# Reading an antibody interface through its replacements

The target was the protein with UniProt accession Q0ATU2: MLDKKARIRTSREYRNVFEKGKRLSGRFLIIYYVENALDNNRFGFITNKKIGMAVIRNRIKRQLRAIVREYQGQVKNKHDIVLVARAGIGKSSFEGMEKDYIAIMKKAGLFARNANKID

The starting binder was an antibody Fv, made of a VH and a VL domain: VH: QVQLVQSGAEVKKPGASVKVSCKASGYTFTSYDINWVRQATGQGLEWMGWMNPDSGDTGYAQKFQGRVTMTRNTSISTAYMELSSLRSEDTAVYYCAKDLSYYETSYFDYWGQGTTVTVSS VL: QSVLTQPPSVSAAPGQKVTISCSGSSSNIGDNYVSWYQQLPGTAPKLLIYDNDKRPSGIPDRFSGSKSGTSATLGITGLQTGDEADYYCGTWDSSLSAEYVFGGGTKLTVL

Modelled complex:
């Protein structure tokens, strides 16, 4: 479970990441990320209406939060990071989402040096 | 500043296909979805689908599933909508629209000028 | 036969006010933010109201929006002849697959 400090909460915070951040697309996910002025990372999760019904969107959000929680210790600090679910994510497995997250975060340079333990 | 410029009018026969282009400027093309909306003469607006220019992901209205393909060329900031197996009832003005829906909200803040497609025998 | 129901037409004199209703269901207006679009004769639609009640830059405050339950309302005060247009509500609908839906449109006549 992500700590309250590690959550992007307000529309203004989300907008800052979308407008000022860098963007990188994977198979199931898009990430937006920007440096913040805090001592910690913050994570946001977007599953918009285009993905499907609310129950499906809520399941996907829970799965993504679990993935982020598992790897959060490997993420470089001082970043606001928003995960946007792509339309095809409903067809993915938990393991598929996890692999996609790892690949994107490596491409973004957001994992610390020991992230290579996963490979 | 933001501008969506569409290709010119098309006249087609039943059974043909049409491909409409929409060139974007004044914003980062890959950061926002493009939606396609059509309007038959004297009728209301009809949503056809969305396309994400970065990933190429699409979502089509059920009515058009199997007949519509939405694509893009990011190097020239251009979106495309292709509608196949045309019928006379596909005669309409076709619009592209910029979607501002990376949040829980979605609306079309800028629209192209429209492309008239006429299907007649 | 639009998913969202609007009156086909409304009219009022210059300087007066009108409201335009948009009726839907829990899967669209109930669960999602509503937008309003203005379409002047012979032109593309233009965003007028977003997120139920917010105006984009350049839209005067005599245009207002609201939402209650499964209904949305567009309000226009101080009517001008340049307000003659078709007005559409729009929102996402998640009852089957996620699709964007428009109301049938309302023709405003300023007499």

The site was rich in basic side chains. It spanned a helix bearing R15, F18 and E19, strands and a loop from R23 to Y32, a stretch around N48, K49 and K50, and another from V84 to K91.

Binder residues are always marked VH or VL, and unmarked residues belong to the target. Numbering runs sequentially along each chain and follows no antibody scheme. All structures and outcomes here were computed, not measured.

## The first and second VH loops

The starting Fv could not be placed on the target with confidence. Under VH Y32W/D57N, predicted binding was just as poor. These replacements enlarged an aromatic ring in CDR-H1 and removed a charge from CDR-H2, but gave no reliable pose from which to read contacts. The start remained the running best.

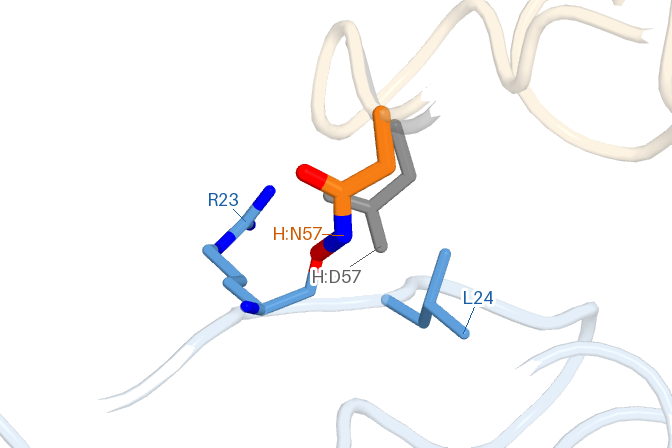
VH D57N is shown near target R23 and L24, with the old binder laid onto the new pose, the old side chain gray, the new one orange and target residues blue. Here and below, any dashes link polar atoms that lie close in one sampled model; the text goes by what most predictions agree on, which may be fewer bonds.

When VH S31D/D57N was introduced, binding was predicted to stay equally poor. In effect, this moved a negative charge from CDR-H2 to CDR-H1. The pose remained uncertain, and neither replacement was kept.

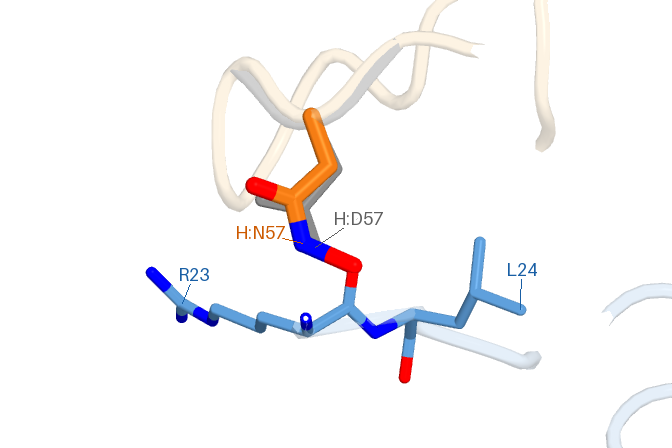
VH D57N is shown near target R23 and L24, with the old binder overlaid on the new pose.

The VH S31E/D57N variant was modelled to be as poor a binder as the running best. Glutamate reaches farther than aspartate, but it too left the Fv without a settled position, so the starting sequence stood.

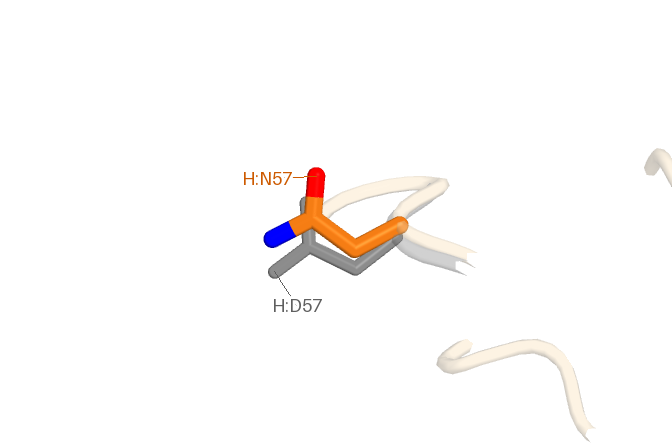
VH D57N is shown with the old binder laid onto the new pose and no target residue near enough to draw.

In the VH S31G/D54Y/L100Y variant, predicted recognition of the target was greatly improved over the running best. A credible pose now emerged. VH G31 made a backbone hydrogen bond with R23, VH Y54 lay against G26 and R27, and VH Y100 in CDR-H3 grazed target Y32.

A tyrosine ring can rest on the exposed backbone of a glycine and along an arginine side chain, which may explain why it suited this loop. Glycine, meanwhile, permits backbone shapes that serine disfavors. No replacement could be credited alone, and all three were carried forward.

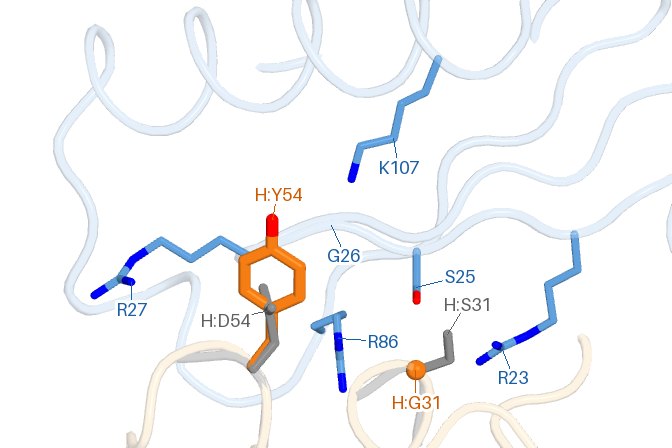
VH D54Y/S31G is shown with target R23, S25, G26, R27 and R86, with the old binder overlaid on the new pose.

## CDR-H3 and its neighboring loops

Our calculations indicated that VH D57Y/K98R/E104Q favored complex formation. VH D57 had touched only G88, whereas the larger tyrosine also reached F28 and K91, plausibly burying more surface. VH position 98 made no lasting target contact in either form, and VH Q104 rested on I46 as the glutamate had. Elsewhere, VH Y102 gained packing against E19, while VH N52 lost a hydrogen bond to R86. This design became the running best.

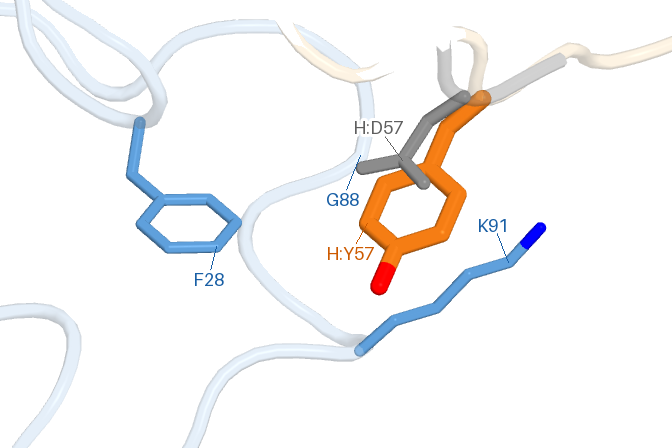
VH D57Y is shown with target F28, G88 and K91.

I'd call VH Q104E/S106G a loser for predicted binding, by a wide margin. VH S106 had hydrogen-bonded to K50, which glycine, lacking the hydroxyl, did not. VH position 104 traded its packing on I46 for a faint touch on N48. VH Y102 also lost its contacts with R15 and E19, although VH N52 regained its bond to R86. The changes thus seemed to spread through CDR-H3, and the pair was dropped.

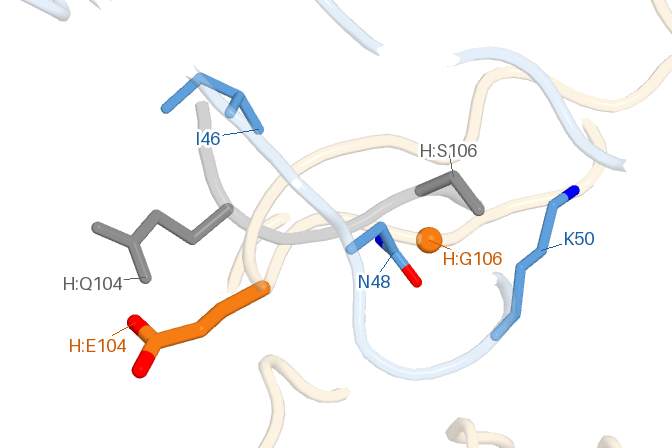
VH Q104E/S106G is shown with target I46, N48 and K50.

Under VH Q104E with VL D31T, predicted binding was essentially unaffected. VH E104 only brushed I46 and N48. In CDR-L1, the salt bridge from VL D31 to K49 gave way to hydrogen bonds from threonine, which may have compensated. The running best stood. Since VH Q104E was tolerated here, VH S106G became the likelier cause of the previous loss.

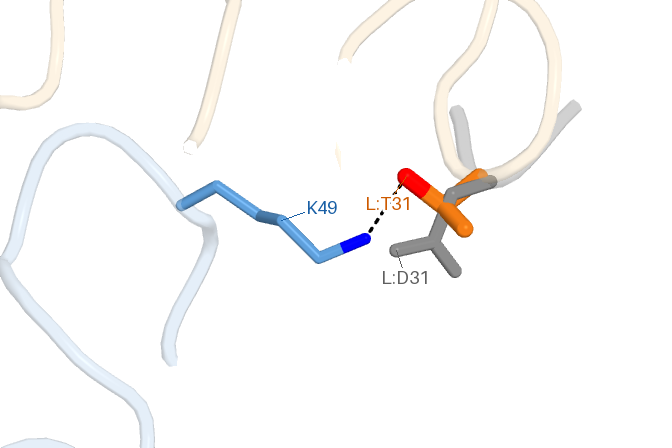
VL D31T is shown with target K49.

When VH Y100T/S106N and VL S27D were introduced, binding was predicted to weaken sharply. VH position 100 stayed in marginal contact with R23 and Y32, and VL position 27 formed no stable contact either way. VH N106 hydrogen-bonded to N48 and leaned on K50, without the serine's hydrogen bond to that lysine.

Once again VH Y102 let go of R15 and E19, and new CDR-H2 contacts with S25, R86 and G88 did not make up the difference. The repeated pattern suggested that VH S106 helped position the loop, although it was never replaced alone. Nothing was carried forward.

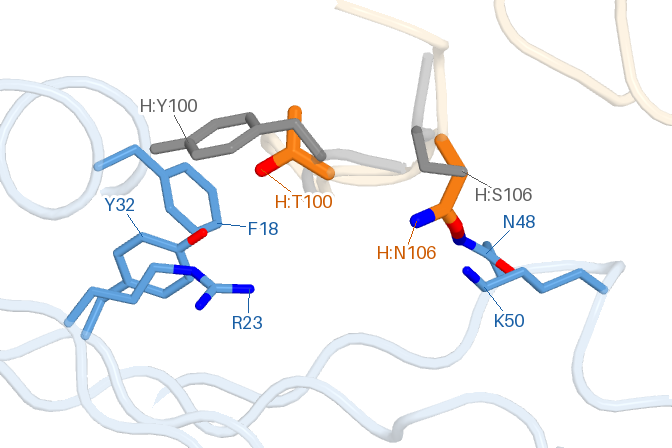
VH Y100T/S106N is shown with target F18, R23, Y32, N48 and K50.

The variant combining VH Y57E/S101D/Q104E with VL N32T was a better predicted binder than the running best. VH S101 had offered only a backbone hydrogen bond to target Y32. Aspartate kept it, packed against I30 and V84, hydrogen-bonded to N48 and formed a salt bridge with K50, while VH D33 lost its own bridge to that lysine. VH E57 gave up the tyrosine's contact with F28 but paired its charge with K91.

VH E104 touched the target only lightly, and VL T32 lay against K49 as the asparagine had. VH W50 gained contact with G88, and VH T105 a backbone hydrogen bond with N48. Placing carboxylates beside lysines plausibly drove the gain, though the shares could not be separated. All four replacements entered the running best.

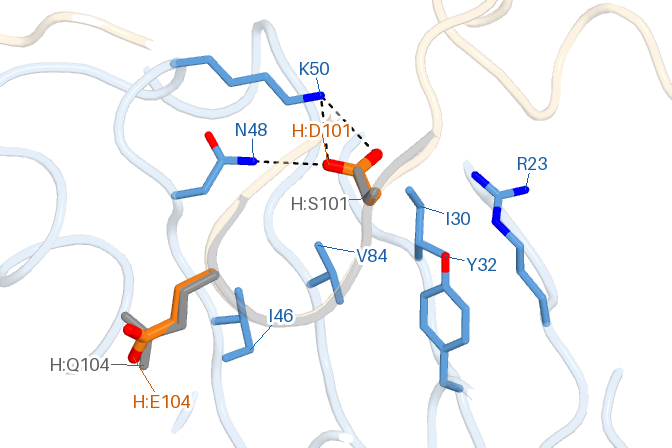
VH S101D/Q104E is shown with target I30, Y32, I46, N48, K50 and V84.

In the VH Y102E variant, modelled recognition was far poorer than in the running best. The tyrosine had spread across R15, F18 and E19 and hydrogen-bonded to E19. Glutamate retained only the F18 contact, and E19 may have repelled it. VH D101 also lost its contacts with N48 and V84, and new polar contacts to R23, K50 and K91 did not rescue the design. This lone replacement was discarded, and it showed that a basic target need not welcome an acid everywhere.

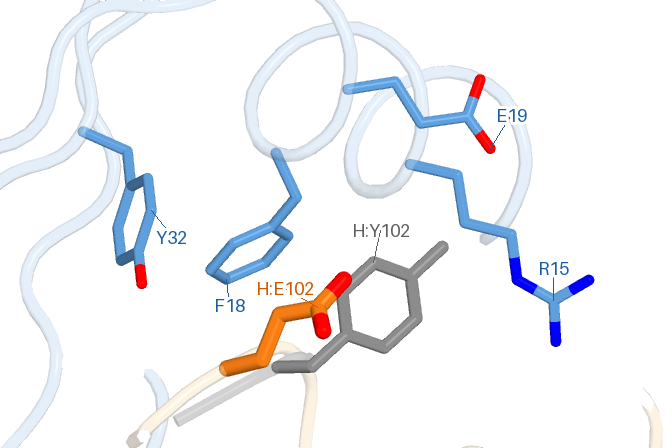
VH Y102E is shown with target R15, F18, E19 and Y32.

Our calculations indicated that VH T105A with VL D53N was roughly neutral toward complex formation. The backbone hydrogen bond from VH T105 to N48 dwindled to a slight touch, while VL position 53 stayed uninvolved. Some packing on I30, R86 and K91 disappeared, but VH D33, VH N52 and VL K54 gained polar contacts with K50, R86 and E19, respectively. These shifts may have cancelled out, and the running best was unchanged.

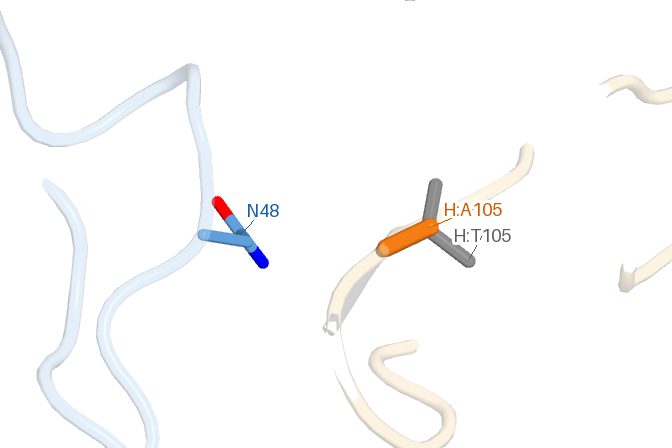
VH T105A is shown with target N48.

## The VL loops

I'd call VL D53N/L96P/E99D about neutral for predicted binding. VL positions 53 and 99 had no consistent target partner before or after, and VL P96 skimmed target M53 just as leucine had. With so little contact, there was probably little to gain or lose. The replacements were not kept.

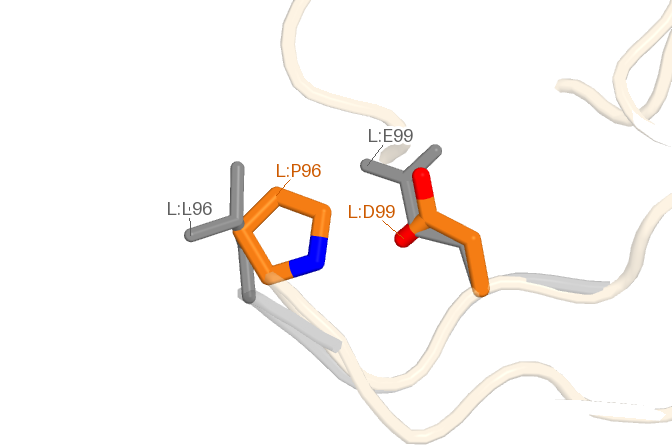
VL L96P/E99D is shown with no target residue close enough to draw.

Under VL Y33F/D53N/L96P, computed binding was again about the same. VL F33 grazed R15 as the tyrosine had, suggesting that the hydroxyl mattered little. The other two replacements behaved as before. VL S94 gained a hydrogen bond to K49 without evident benefit, and the running best stood.

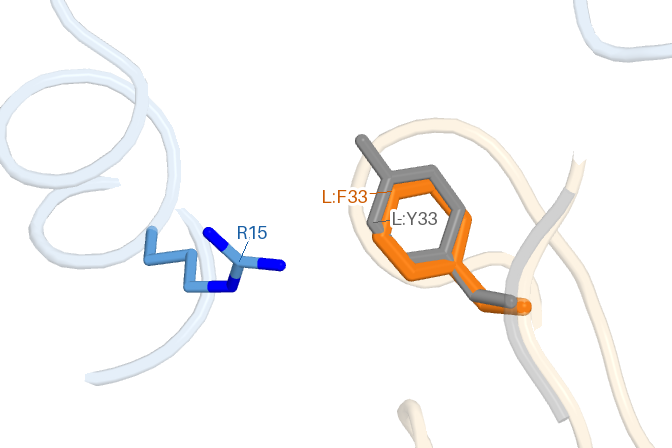
VL Y33F is shown with target R15.

## Back to CDR-H1 and CDR-H2

When VH G31Q/E57W was introduced, binding was expected to stay about the same. VH Q31 kept the backbone hydrogen bond with R23, still bonded to S25 and added packing there. VH W57 exchanged the K91 salt bridge for broader contact across F28, G88, K91 and S92, so added surface may have offset the lost charge pair. Elsewhere, VL S27 and VL S94 gained hydrogen bonds to K49, while some packing on R27 and K49 was lost. Neither replacement was adopted.

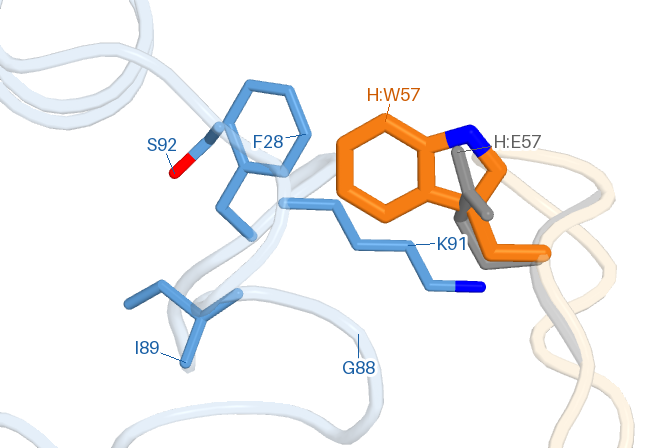
VH E57W is shown with target F28, G88, I89, K91 and S92.

## The whole interface

The best design overall carried VH S31G/D54Y/D57E/K98R/L100Y/S101D and VL N32T, with VH position 104 back at its original glutamate. It had a confident modelled interface and was predicted to bind far better than the start.

Its sequence was: VH: QVQLVQSGAEVKKPGASVKVSCKASGYTFTGYDINWVRQATGQGLEWMGWMNPYSGETGYAQKFQGRVTMTRNTSISTAYMELSSLRSEDTAVYYCARDYDYYETSYFDYWGQGTTVTVSS VL: QSVLTQPPSVSAAPGQKVTISCSGSSSNIGDTYVSWYQQLPGTAPKLLIYDNDKRPSGIPDRFSGSKSGTSATLGITGLQTGDEADYYCGTWDSSLSAEYVFGGGTKLTVL

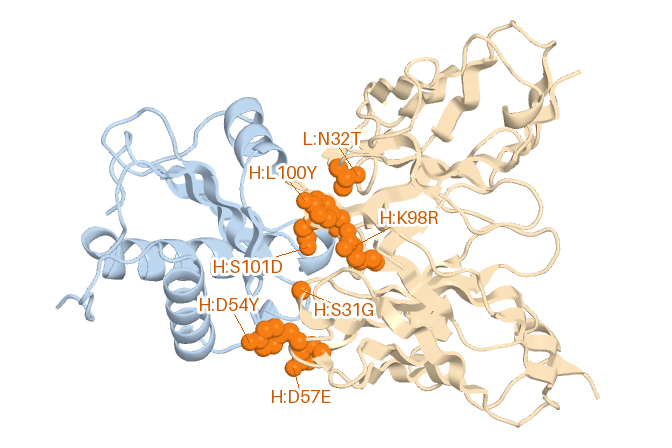
The final complex is shown with the target pale blue, the binder pale orange and side chains that differ from the start as orange spheres.

The predictions favored acids placed against particular basic residues: VH D99 and VH D101 at K50, VH D33 at R86, VH E57 at K91, VL D31 at K49 and VL D51 at R15. They also favored aromatic packing, with VH Y102 and VH Y103 on the helix around R15, VH Y54 on G26 and R27, VH W50 on A87 and G88, and VL W92 on K49 and K50. Of these, only VH Y102 was tested alone, and several were never varied.

There appeared to be room for glutamine at VH 31, tryptophan at VH 57, glutamine or glutamate at VH 104, and threonine at VL 31. Changes at VL positions with little target contact brought no predicted gain. Above all, the predictions favored keeping tyrosine at VH 102 and, less certainly, the small hydroxyl side chain of serine at VH 106, and avoiding glutamate at the former and glycine or asparagine at the latter.